Researcher: The starting design is a 116-residue nanobody: QLQLVESGGGLVQAGGSMRLSCAASGTSLILGSGWHRQAPGKQRELVAKIGYRGTEYDDSVKGRFTISRDNTKNTVYLQMNSLKVEDTAVYYCAARILEDSSKLYWGQGTQVTVSS

Its target is the S4 RNA-binding domain of tyrosine-tRNA ligase from Desulfatibacillum aliphaticivorans: VPAFELFDEIGLCASRGAARRLLGQGGGYVNNERIDSFDYKISLVDMKDNEIILRAGKKNYHRLVL

Numbering runs sequentially along each chain, without an antibody scheme. How does the nanobody sit?

Modeller: All the structures and binding effects here are computed, and none has been checked by experiment. In CDR1, binder Ser28 lies against target Leu64, and Ile30 against target Ile10. In CDR2, Tyr52 covers target Glu9, Ile10 and Gly11, while Arg53 forms a salt bridge with target Asp8 and hydrogen-bonds to its backbone.

In CDR3, Leu98 rests on target Ser43 and Leu44 and shares a backbone hydrogen bond with Val1. Binder Glu99 also meets Ser43 and hydrogen-bonds to the Leu44 backbone. From the framework, Asn74 touches target Val65 and bonds to its backbone.

Researcher: What does the binder edit Ser101→Leu do?

Modeller: Predicted binding is stronger. Serine at this CDR3 position only grazes target Val1, whereas leucine sits firmly against it, probably burying more nonpolar surface. This variant becomes the template, the best design so far, on which further edits are made.

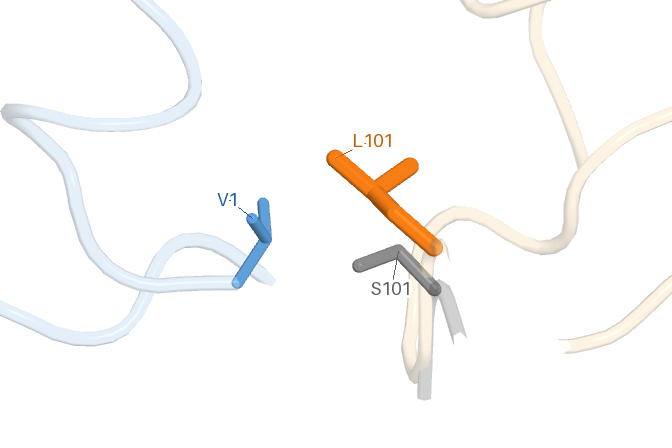
Ser101→Leu beside target Val1, with the old side chain in gray, the new one in orange and target residues in blue. Here and below, any dashes link polar atoms that lie close in one sampled model; some don't hold up in repeat predictions, and the text doesn't count them.

Researcher: And Ser28→Val, in CDR1?

Modeller: The predicted effect is positive, and Val28 joins the template. Serine lies against target Leu64, while valine only brushes Leu66, but the pose shifts. Binder Leu29 now meets target Leu44 and Leu64, and binder Leu31 meets Leu6. In exchange, binder Tyr52, Asn74 and Leu98 lose their packing with target Gly11, Val65 and Leu44, respectively. The benefit may come from the new contacts between leucines more than from valine itself.

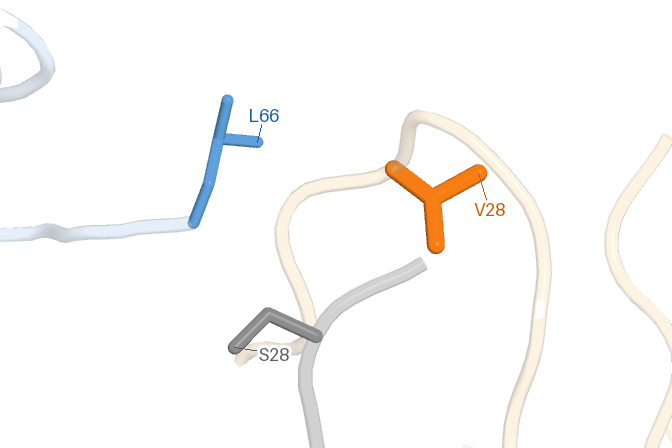
Ser28→Val near target Leu66, with the old binder laid onto the new pose.

Researcher: What about Tyr52→Leu, in CDR2?

Modeller: Predicted binding is far weaker, so tyrosine stays. In the template it lies against target Ile10, His62 and Leu64. With leucine, the model cannot place the binder reliably, which leaves no new contacts to interpret. A smaller, branched side chain plausibly fails to span the surface that the ring covers.

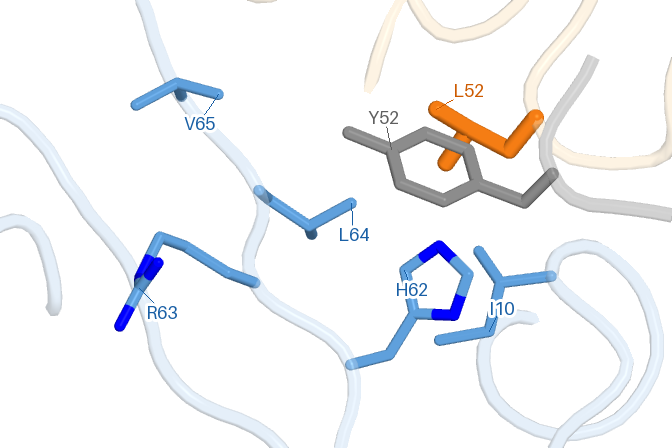
Tyr52→Leu with target Ile10, His62 and Leu64.

Researcher: How do Tyr52→Arg and Arg53→Gly fare together?

Modeller: By the model, this variant is much less likely to bind, and the template stands. Besides removing the tyrosine ring, it removes an arginine that pairs with target Asp8, hydrogen-bonds to the Asp8 and Cys13 backbones and touches Gly11. No dependable pose emerges, and the two edits' shares cannot be separated.

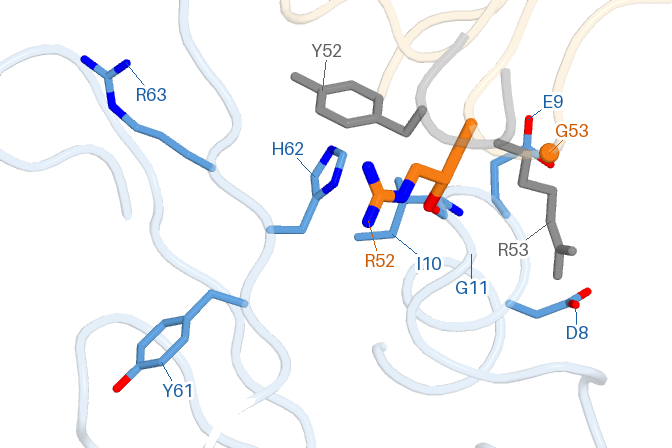
Tyr52→Arg and Arg53→Gly among target Asp8, Ile10, Gly11 and His62.

Researcher: And Arg53→Tyr alone?

Modeller: Predicted affinity is far lower, so Arg53 remains. The binder's placement again becomes uncertain. Tyrosine has no positive charge for target Asp8, and its hydroxyl is a poor substitute for arginine's several hydrogen-bond donors, which probably explains the loss.

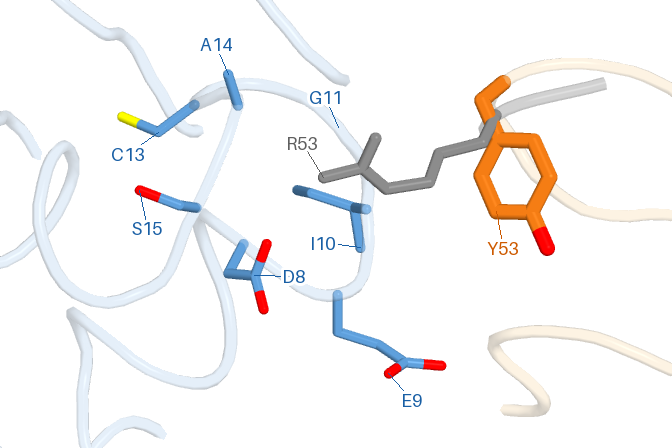
Arg53→Tyr beside target Asp8, Gly11 and Cys13.

Researcher: What happens with Arg96→Ser, in CDR3?

Modeller: The predicted effect is negative, and the template keeps Arg96. Arginine lies along target Glu9 and forms a salt bridge with it, while the short, neutral serine makes no lasting contact. This suggests that the acidic side of the target helix favors a long, positive partner.

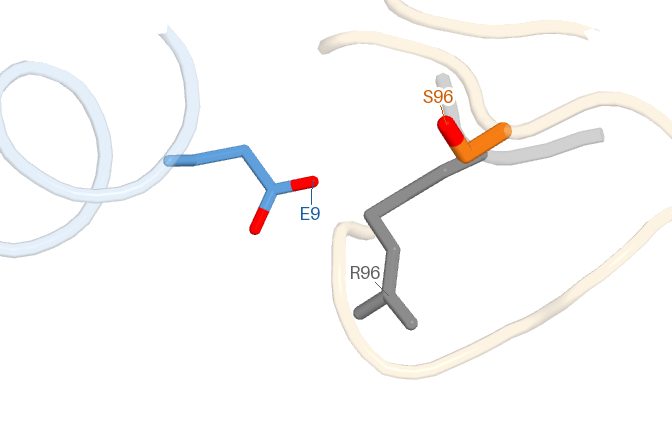
Arg96→Ser opposite target Glu9.

Researcher: How about Leu101→Trp?

Modeller: Predicted binding is much weaker, so leucine stays. In the template it nestles among target Val1, Glu5, Leu6 and Glu9. Tryptophan keeps Val1 and Glu9 and hydrogen-bonds to Glu5, but loses Leu6. Binder Arg96 also loses its packing and salt bridge with Glu9, so the bulky ring may be crowding out a useful neighbor.

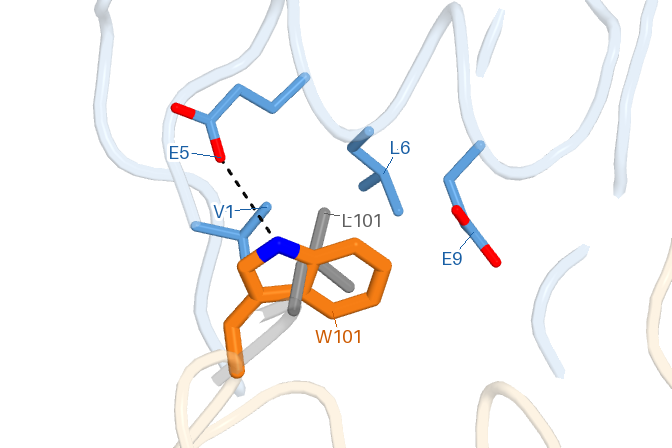
Leu101→Trp with target Val1, Glu5, Leu6 and Glu9.

Researcher: What do Tyr52→Glu and Thr55→Ile do in CDR2?

Modeller: Together they give far lower predicted affinity, and neither is kept. Glutamate still touches target Ile10 and His62 and adds a hydrogen bond to His62, but lacks tyrosine's contact with Leu64. Binder Arg96 also stops packing against target Glu9. Position 55 has no persistent contact with either side chain, so a charge in place of the ring is the likelier cause, though it is not isolated.

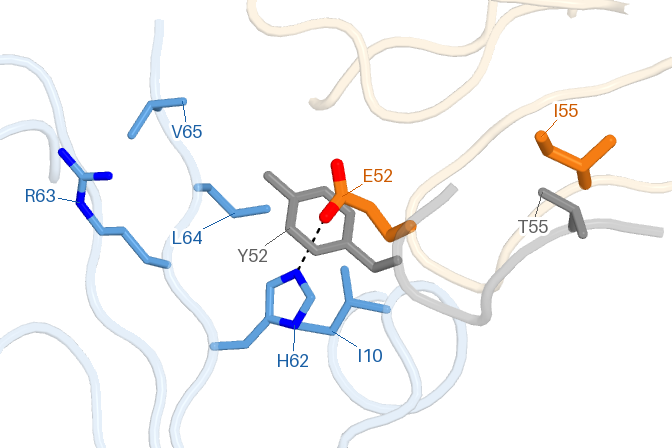
Tyr52→Glu and Thr55→Ile, shown with target Ile10, His62 and Leu64.

Researcher: And Glu99→Ile, in CDR3?

Modeller: The model rates it less likely to bind, so Glu99 stays. Both side chains merely skim target Val1, and the contacts do not explain the difference.

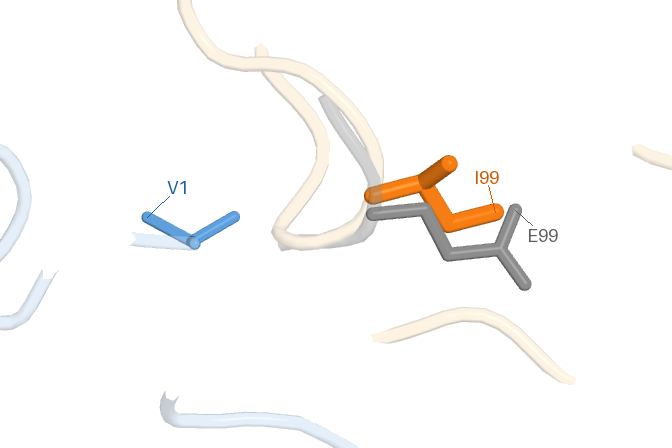
Glu99→Ile near target Val1.

Researcher: What comes of Asp100→Ile with Leu101→Tyr?

Modeller: The predicted effect is strongly negative, leaving the template unchanged. Position 100 loses a faint contact with target Val1. Tyr101 keeps target Val1, Glu5 and Glu9 and hydrogen-bonds to Glu9, but lets go of Leu6. Binder Arg96 loses Glu9, salt bridge included, and binder Leu31 loses target Leu64.

New contacts from binder Leu98 and Glu99 around target Ser43 and Leu44 do not compensate. The resemblance to Trp101 suggests that aromatic rings fit poorly here, although the edit at 100 may contribute.

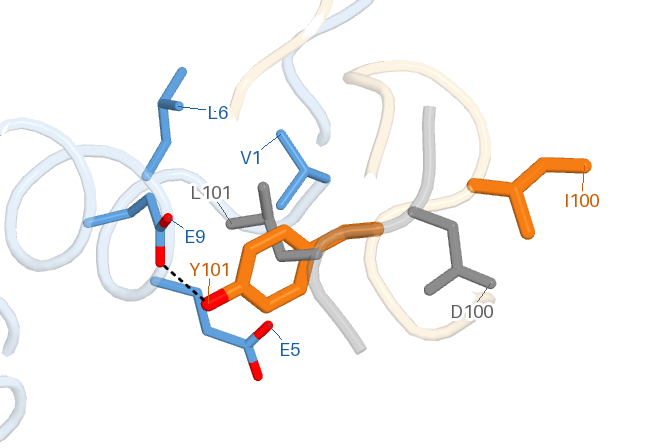
Leu101→Tyr and Asp100→Ile with target Val1, Glu5, Leu6 and Glu9.

Researcher: How do Gly32→Ser and Lys103→Gln fare?

Modeller: Predicted affinity is higher, and both enter the template. In CDR1, Ser32 lightly touches target Glu9, where glycine has no lasting contact. Position 103, in CDR3, has no stable contact before or after. Elsewhere, binder Leu29 gains target Val65 and binder Glu99 gains Leu44. The loops may settle more favorably, but neither edit can be credited alone.

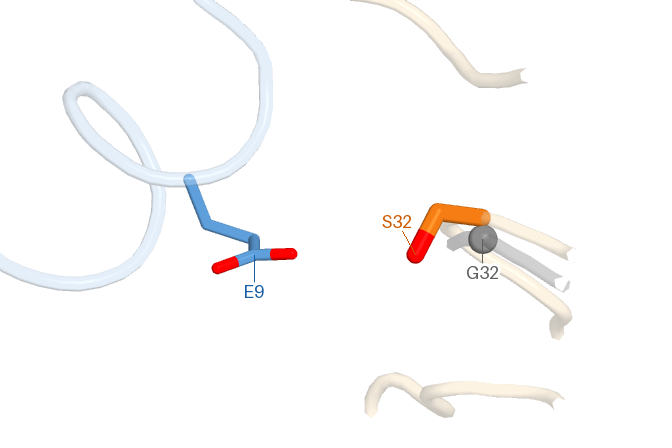
Gly32→Ser beside target Glu9.

Researcher: What about Leu29→Arg, in CDR1?

Modeller: Predicted binding is far weaker, so Leu29 is retained. It occupies a nonpolar patch formed by target Leu44, Leu64, Val65 and Leu66, and with arginine the model finds no trustworthy arrangement. Burying a charge among those side chains is probably costly.

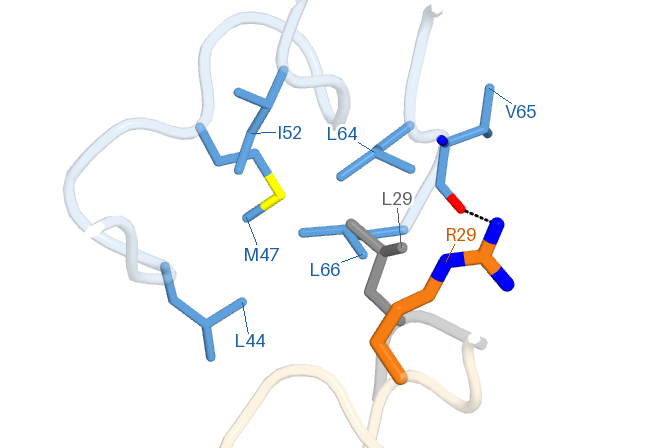
Leu29→Arg among target Leu44, Leu64, Val65 and Leu66.

Researcher: And Leu31→Pro with Leu98→Ile?

Modeller: That variant is much less likely to bind, by the model, and is set aside. In the template, Leu31 in CDR1 contacts target Leu6 and Leu64, and Leu98 in CDR3 contacts target Leu6, Ser43 and Leu44. The variant has no reliable pose. Proline restricts the backbone and isoleucine branches closer to it than leucine does, so either could disturb the fit.

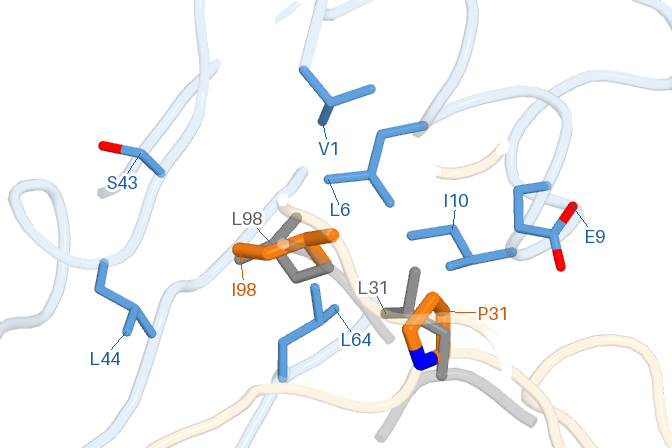
Leu98→Ile and Leu31→Pro with target Leu6, Ser43, Leu44 and Leu64.

Researcher: What does Leu98→Trp do?

Modeller: It lowers predicted affinity sharply, and leucine stays. Tryptophan keeps target Ser43 and Leu44 and reaches Ile42 and Ile52, but loses Leu6. Binder Thr27 gains target Leu66, and binder Leu31 gains Glu9. However, binder Leu29 loses Leu44 and Val65, and binder Glu99 loses Leu44. The larger ring seems to make its contacts at the expense of the existing hydrophobic cluster.

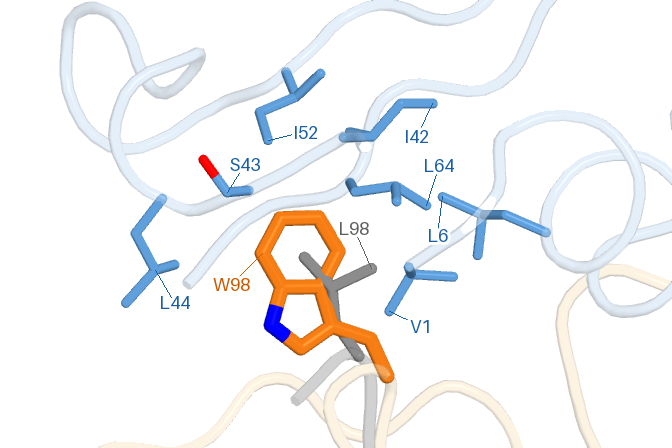
Leu98→Trp among target Leu6, Ile42, Ser43, Leu44 and Ile52.

Researcher: How about Tyr52→Arg with Glu99→Ser?

Modeller: The predicted effect is large and negative, so the template holds. Its Tyr52 contacts target Ile10, His62 and Leu64 and now hydrogen-bonds to the Val65 backbone. Arginine keeps Ile10 and His62 and bonds to His62, but loses Leu64 and Val65. Ser99 gives up glutamate's contact with target Leu44. Binder Leu31 also trades target Leu64 for Glu9, and Arg96 no longer packs against Glu9. Either edit could contribute.

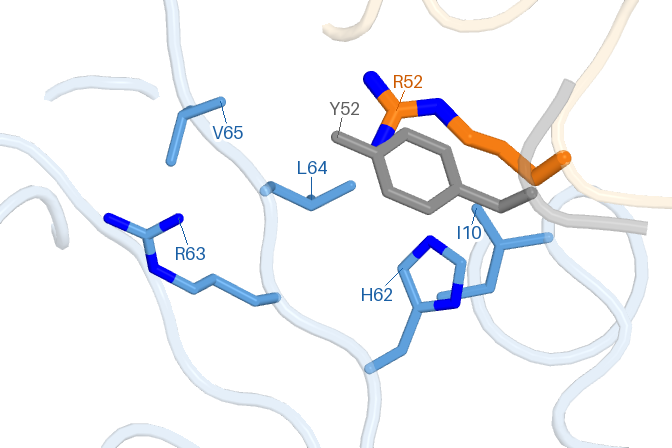
Tyr52→Arg with target Ile10, His62, Leu64 and Val65.

Researcher: And Tyr52→Glu with Thr55→Ile on this template?

Modeller: Predicted binding is again far weaker, and neither edit is carried forward. This time glutamate keeps target Ile10, His62 and Leu64, so losing Leu64 cannot be the whole explanation. It swaps the Val65 backbone bond for one to His62, while position 55 remains unengaged. Binder Arg53 gains a bond to the target Glu9 backbone, and Arg96 loses its packing there. The site appears to prefer tyrosine's broad, neutral ring, even when a replacement reaches the same neighbors.

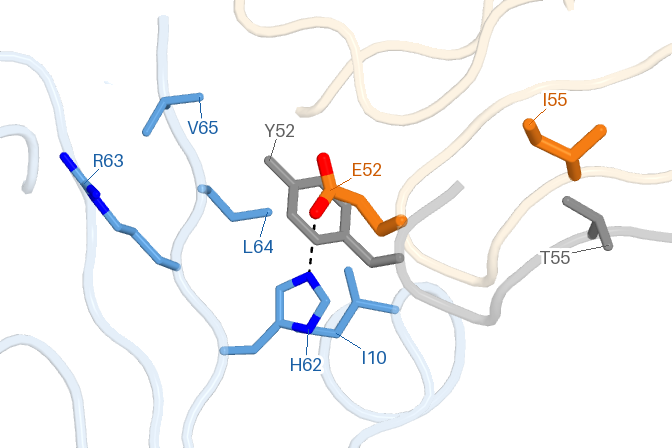
Tyr52→Glu and Thr55→Ile, shown with target Ile10, His62, Leu64 and Val65.

Researcher: Which design ranks highest overall?

Modeller: The one carrying Ser28→Val, Gly32→Ser, Ser101→Leu and Lys103→Gln. Its predicted binding is far stronger than the starting design's, and its interface is modelled with confidence: QLQLVESGGGLVQAGGSMRLSCAASGTVLILSSGWHRQAPGKQRELVAKIGYRGTEYDDSVKGRFTISRDNTKNTVYLQMNSLKVEDTAVYYCAARILEDLSQLYWGQGTQVTVSS

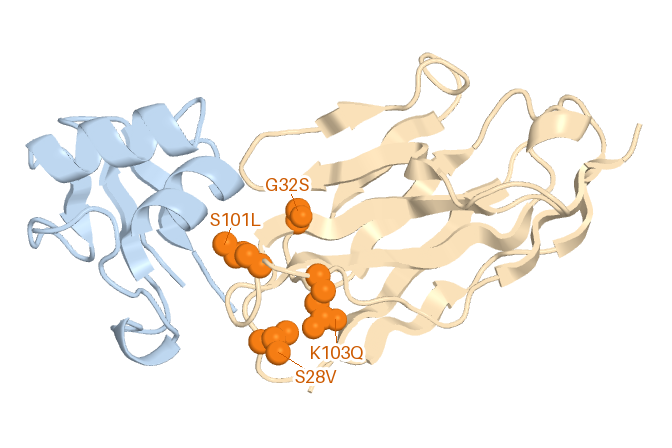
The whole final complex, with the target in pale blue, the binder in pale orange and side chains that differ from the start as orange spheres.

Researcher: What does this target want from a binder?

Modeller: The predictions favor leucines at binder positions 29, 31 and 98, covering the nonpolar surface around target Leu6, Leu44 and Leu64, and another at 101, beside target Val1 and the nearby helix. They favor tyrosine at 52, across target Ile10, His62 and Leu64, and arginines at 53 and 96 to pair with target Asp8 and Glu9. Binder Val28, Glu99 and the Ser32 and Gln103 pair are also preferred, for less certain reasons.

They disfavor arginine at 29, aromatic bulk at 98 or 101, and replacing Tyr52, Arg53 or Arg96. In these models, an added hydrogen bond does not make up for disturbed packing or a lost salt bridge, so each edit is best judged together with what happens to its neighbors.